The target was a ChrR-like cupin domain-containing protein from Olsenella.

Target sequence: MGKSQNGVTVFLPQDLNPAEHVFVSPRSGAKHQAITLHDDPKTGMNVQLTRYEKGMPLSVHTHESGKGMYVLRGTLHTDQGDLPAGSFVWWDAGTPMFHGATAAEDVDVLFIMDGPFDISYTGDVERV

Starting minibinder sequence: MKIKISKESAEELLEALEAIEKGEKPKAQEELIKKLLKKIDYVKLRFIFVEIIEDGKDYEMEV

Predicted starting complex, target first:
Amino acid sequence: MGKSQNGVTVFLPQDLNPAEHVFVSPRSGAKHQAITLHDDPKTGMNVQLTRYEKGMPLSVHTHESGKGMYVLRGTLHTDQGDLPAGSFVWWDAGTPMFHGATAAEDVDVLFIMDGPFDISYTGDVERV
Amino acid sequence: MKIKISKESAEELLEALEAIEKGEKPKAQEELIKKLLKKIDYVKLRFIFVEIIEDGKDYEMEV
Repeated sequence: MGKSQNGVTVFLPQDLNPAEHVFVSPRSGAKHQAITLHDDPKTGMNVQLTRYEKGMPLSVHTHESGKGMYVLRGTLHTDQGDLPAGSFVWWDAGTPMFHGATAAEDVDVLFIMDGPFDISYTGDVERV
Repeated sequence: MKIKISKESAEELLEALEAIEKGEKPKAQEELIKKLLKKIDYVKLRFIFVEIIEDGKDYEMEV
């Protein structure tokens, strides 16, 4: 849990283990590991520290908001190929995407959405 | 306690969630949305409700 005081919110490393913050997708049953670092109810923008589990199901989807990811650790498997730690990707609103871990290891990302969460699914992705 | 959420209920809950975040009184589902917010943050609840609406099937969740 982050600590907020005087308009400032701080998360320390001991507060930042995504494995302690799990919820399950109602649609897919997939495990999501995410810590909400920031959200703004006025705009809907939000920032998450997210772990995608190795071998997780992948789906092609779109958002009505823009979405970006900075790869903190591991490799992010995407529609643009595999992105190693240190990479940044941004999908403009309406752009089809998929993203998740490789089959070999988990990936941690800093997830940014510039507006409220929404999602439209268009299909599953076969792993290679 | 487990509850079942239909697409229609998820739409009402999403509207209630948005009203609470703006400091407004929800038209429906006020008690339930407030109970859920004590356990699950706004962003995660929005994700859940949006997915129920998109999928169109009833879902169970723990309160």

All structures and binding effects described here came from computation, not from measurement.

For the I40->L mutant, the interface was predicted to bind better than that of the starting design. I40, in a binder loop, had no stable target contact, whereas L40 grazed target F23, and binder V43 lost contact with target T36. These small shifts did not clearly explain the gain. The mutant became the reference.

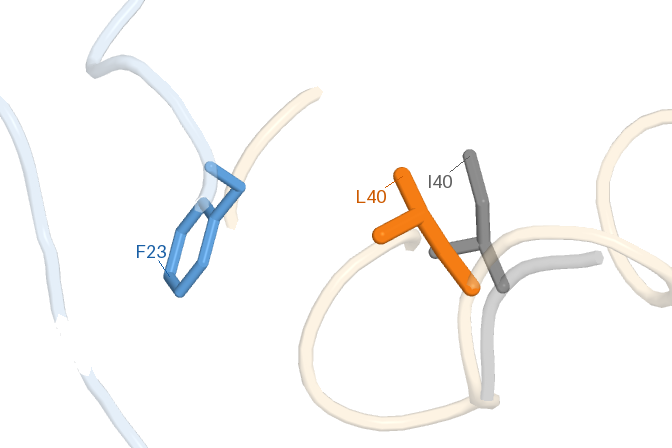
I40->L beside target F23, with the old side chain in gray, the new one in orange and target residues in blue. Here and below, any dashes link polar atoms that lie close in one sampled model; the discussion ignores those that don't recur across predictions.

With D41->L, F47->L, E51->N and E54->L, predicted recognition of the target deteriorated sharply, and the reference was kept. The mutant could not be placed reliably. In the reference, D41 hydrogen-bonded to target T36, and F47, on helix 3, lay against target F23, S25, H32 and F117. E51 hydrogen-bonded to target S25, Y121 and the R27 backbone, and E54 to the Y121 backbone. Leucine side chains cannot form such bonds, and asparagine may have been too short.

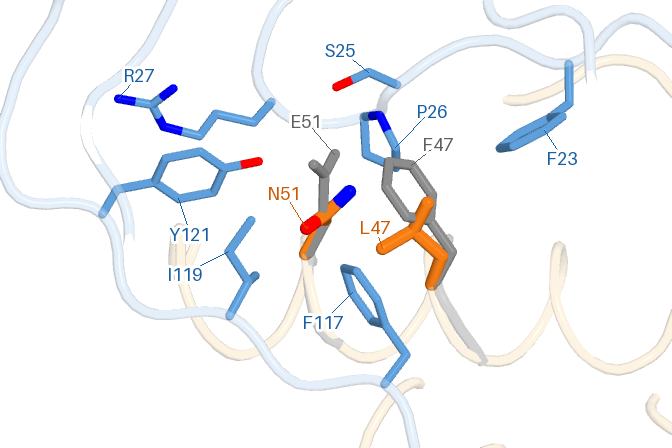
F47->L and E51->N, overlaid on the reference pose, near target F23, S25, R27, F117 and Y121.

The result for E21->M, R46->S, E54->V and D55->T was much poorer predicted binding, and none was retained. Methionine removed a negative charge near target D39, but the other mutations shortened or neutralized side chains that had reached target F117, Y121 and R27. Without a dependable bound structure, their effects could not be separated.

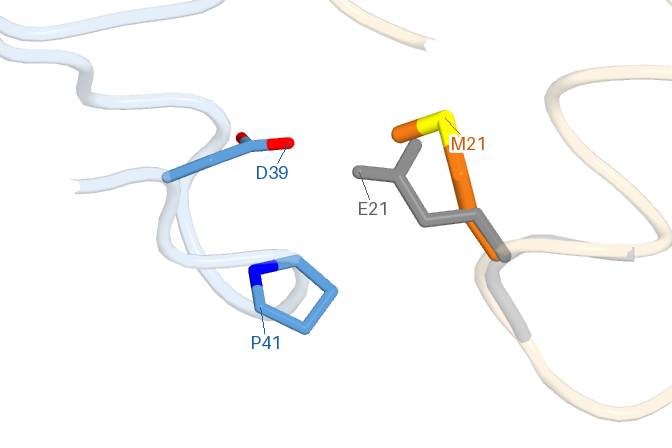
E21->M, overlaid on the reference pose, near target D39 and P41.

When edited by R46->L alone, the binder was predicted to bind less strongly, so R46 stayed. Both residues rested against target F117 from helix 3, but only arginine hydrogen-bonded to its backbone. The position therefore appeared to need a long hydrogen-bond donor.

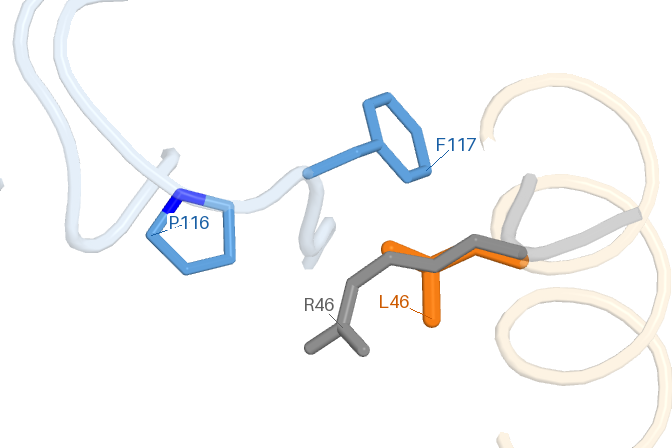
R46->L beside target P116 and F117.

For the mutant with E21->Q, D41->E and F47->L, the modelled interface bound worse and was not adopted. Its placement was uncertain. Leucine offered less surface than F47 to the target's aromatic patch, and the longer glutamate may have misaligned the hydrogen bond to target T36, but neither effect was isolated.

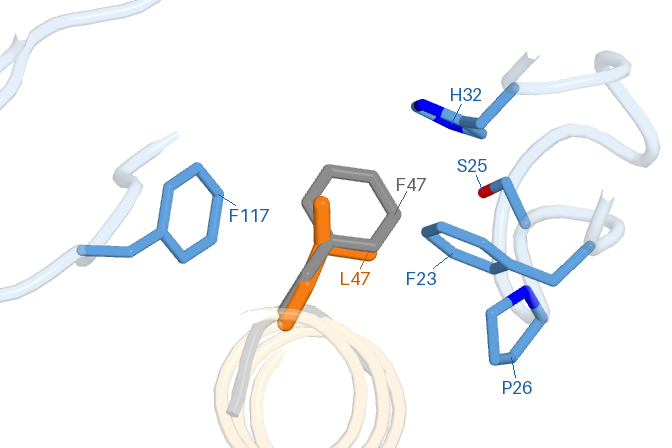
F47->L among target F23, S25, P26, H32 and F117.

After K44->D, R46->T, F47->Y and E51->K, computed recognition deteriorated greatly, leaving the reference unchanged. No reliable complex emerged. K44 had lain along target F23 and hydrogen-bonded to the A34 backbone, a role ill suited to a short, acidic aspartate. The mutant also gave up the reach of R46 and reversed the charge of E51.

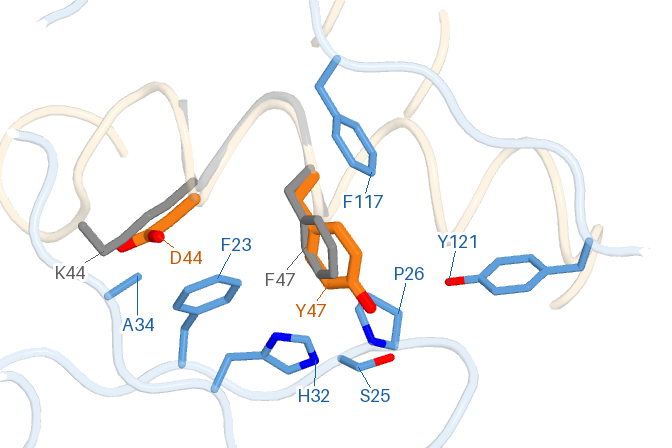
F47->Y and K44->D, overlaid on the reference pose, near target F23, H32, A34 and F117.

Combining I48->H, V50->R and E54->F gave far poorer predicted binding, and the set was dropped. I48 had covered target F23 and P26, and V50 had met target F117 and D118. Polar replacements may have disrupted this packing, and phenylalanine could not keep the hydrogen bond of E54, but the mutant's binding mode was unresolved.

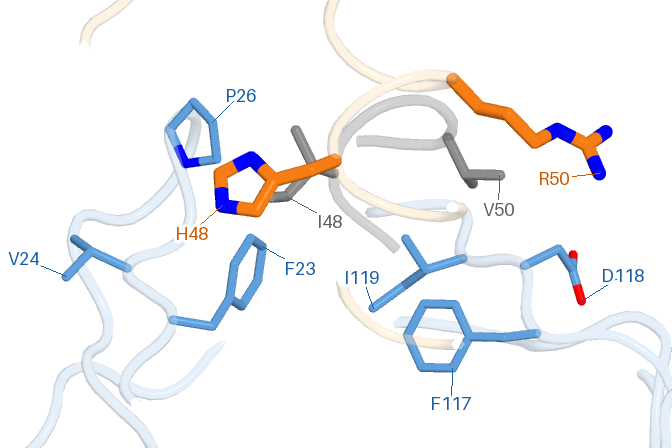
I48->H and V50->R near target F23, P26, F117 and D118.

Edited by V50->L, E54->Q and Y59->W, the binder was expected to bind more strongly and became the reference. L50 touched target D118 but no longer F117, which binder V43 now reached. Q54 hydrogen-bonded to the target backbone at I119 instead of Y121. On strand 2, W59 traded a hydrogen bond to the target V24 backbone for packing against V24, while keeping P26. The larger ring and the neutral amide were both plausible contributors, though neither was tested alone.

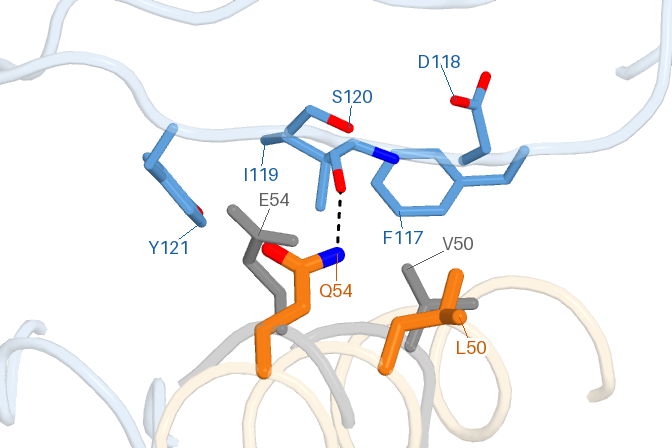
V50->L and E54->Q beside target residues F117 to Y121.

For the Q54->Y mutant, the interface was predicted to bind worse, and Q54 was kept. Tyrosine lay against target Y121 and hydrogen-bonded to its backbone, but the bond to I119 was lost. Binder L50 also replaced V43 against target F117. The aromatic contact apparently did not compensate for what the flexible amide had provided.

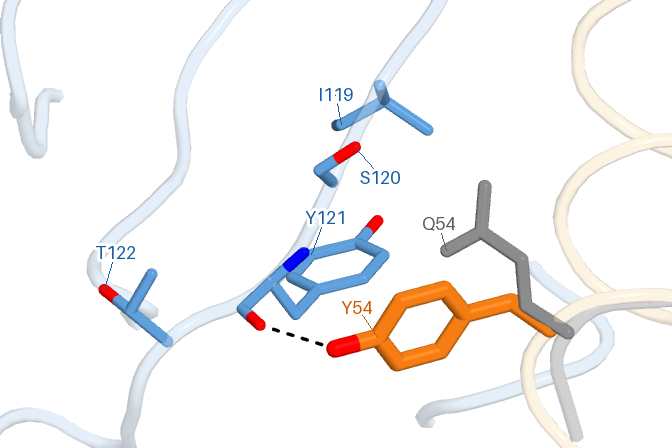
Q54->Y beside target I119, S120, Y121 and T122.

With K44->R, F47->Q, Q54->E and W59->Y, predicted recognition deteriorated markedly, and the reference stood. R44 exchanged the hydrogen bond to the target A34 backbone for one to target Q48. Q47 still touched target F23 and F117 but not S25 or H32, suggesting that it filled the site less well than an aromatic ring. Binder positions 54 and 59 reverted to their earlier backbone partners, target Y121 and V24.

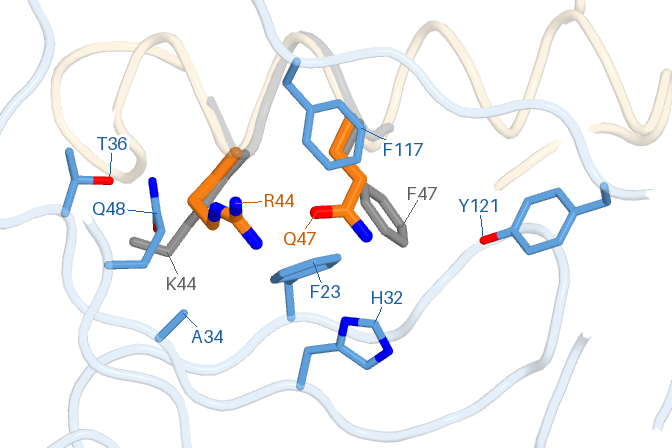
K44->R and F47->Q near target F23, H32, A34, Q48 and F117.

The result for E18->I, E21->H, A28->S and Y42->N was improved predicted binding, and all were carried into a new reference. On helix 1, E21 had placed a like charge near target D39, whereas H21 hydrogen-bonded to D39 and still touched target P41. N42 also hydrogen-bonded to D39, which Y42 had only brushed, and Q54 added a bond to the target Y121 backbone. Binder positions 18 and 28 made no lasting contact. Supplying donors to D39 was the likeliest explanation.

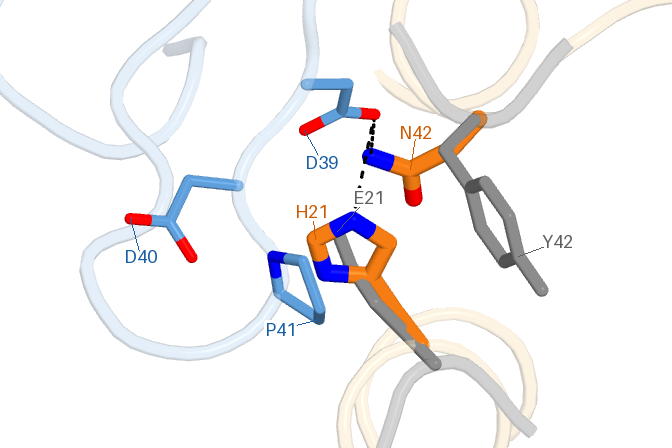
E21->H and Y42->N beside target D39, D40 and P41.

When edited by M1->G, S9->L, Q29->K and K39->R, the binder was predicted to bind more strongly, and this mutant became the reference. None of these positions held a stable target contact before or after, so the contacts did not explain the gain.

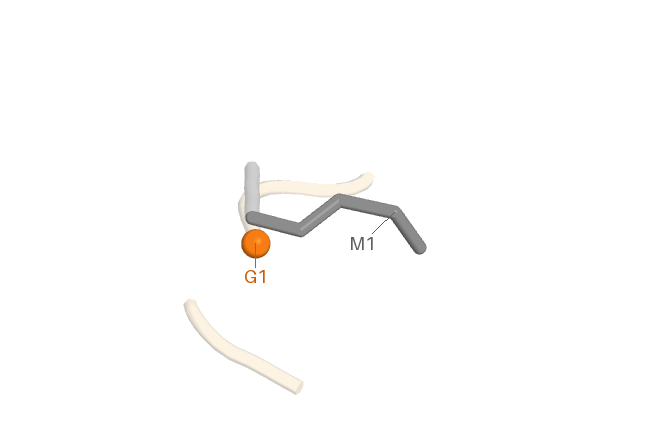
M1->G, with no target residue close enough to be drawn.

For the mutant with D41->I, F47->Y and D55->E, the computed interface bound far worse and was rejected. I41 touched target T36 without the hydrogen bond of D41, Y47 lost target S25, and R46 no longer rested against target F117. E55 gained a salt bridge to target R27, and L50 and W59 gained contacts, but these apparently did not offset the losses.

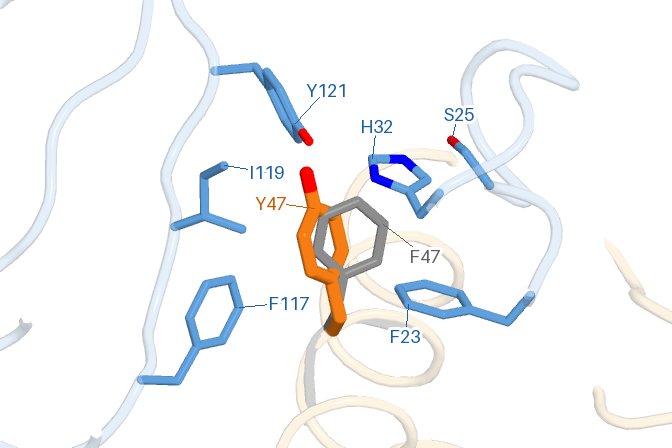
F47->Y among target F23, S25, H32, F117, I119 and Y121.

After H21->E, K29->Q and Q54->E, predicted recognition deteriorated, and the reference was retained. These reversions removed the hydrogen bonds from H21 to target D39 and from Q54 to the target I119 backbone, while binder position 29 remained out of contact. The loss was consistent with a preference for donors over acids at positions 21 and 54.

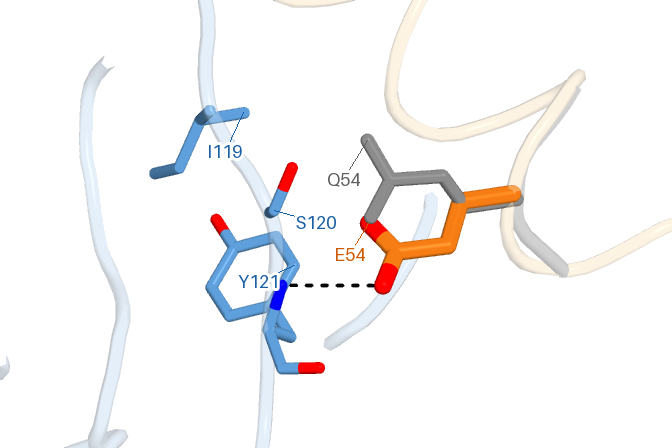
Q54->E beside target I119, S120 and Y121.

The result for V43->I was essentially unaffected predicted binding, and V43 stayed. Isoleucine kept target N46 and F117 and touched D39 in place of Q48. This helix 3 position appeared to accept either branched hydrophobic residue.

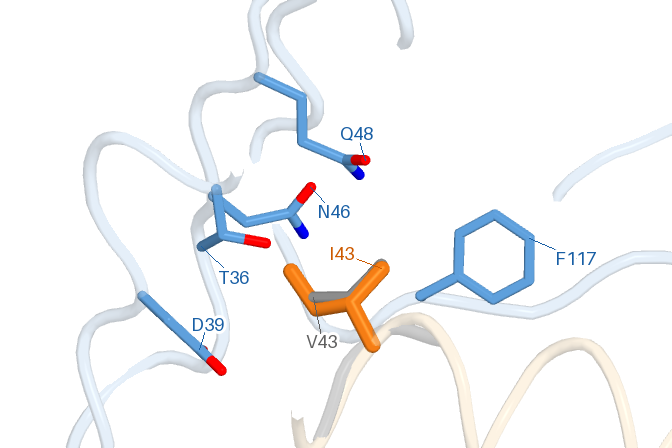
V43->I among target T36, D39, N46, Q48 and F117.

Edited by F47->Y, I48->N, L50->F and D55->N, the binder was expected to bind far less strongly, and the mutant was discarded. It had no well-defined position on the target. The mutations added polar groups facing target F23 and P26, added bulk near D118 and removed a negative charge beside R27, any of which could have contributed.

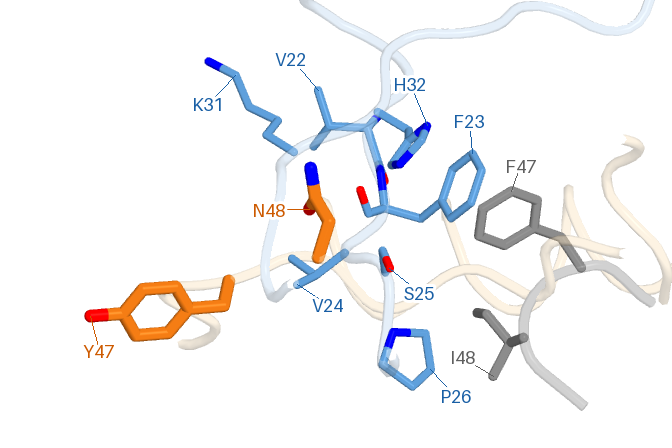
F47->Y and I48->N, overlaid on the reference pose, near target F23, S25, P26 and H32.

The best design was the reference established by M1->G, S9->L, Q29->K and K39->R. It also carried E18->I, E21->H, A28->S, I40->L, Y42->N, V50->L, E54->Q and Y59->W. Its interface was modelled with confidence, and it was predicted to bind far better than the starting design.

Final sequence: GKIKISKELAEELLEALIAIHKGEKPKSKEELIKKLLKRLDNVKLRFIFLEIIQDGKDWEMEV

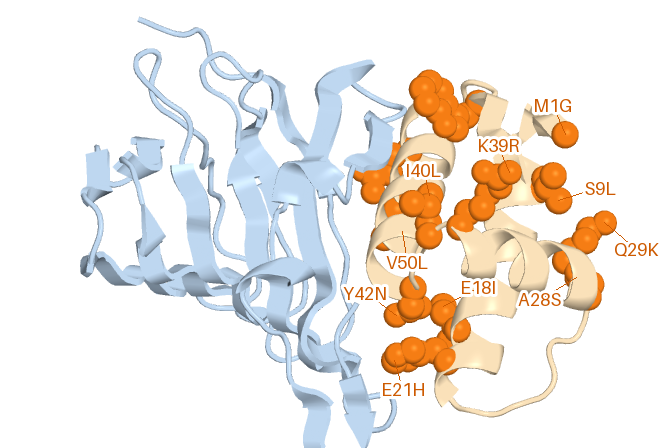
The final complex, with the target in pale blue, the binder in pale orange and side chains that differ from the start as orange spheres.

Overall, the predictions favored a hydrophobic face on binder helix 3. F47 lay against target F23, S25, H32 and F117, flanked by valine or isoleucine at 43 and aliphatic residues at 48, 50 and 52, while W59 from strand 2 covered target V24 and P26. Around this face they favored long polar side chains reaching the target backbone: K44 to A34, R46 to F117, E51 to R27 (and to the S25 and Y121 side chains), and Q54 to I119 and Y121. Target D39 was best met by the donors H21 and N42, and target T36 by D41.

The changes to avoid, on these predictions, were leucine at binder position 46 and tyrosine at 54, each unfavorable alone, and probably an acid facing target D39. Every mutant that replaced D41, K44, F47, I48, E51 or D55 also had poorer predicted binding, although these residues were only changed in combinations.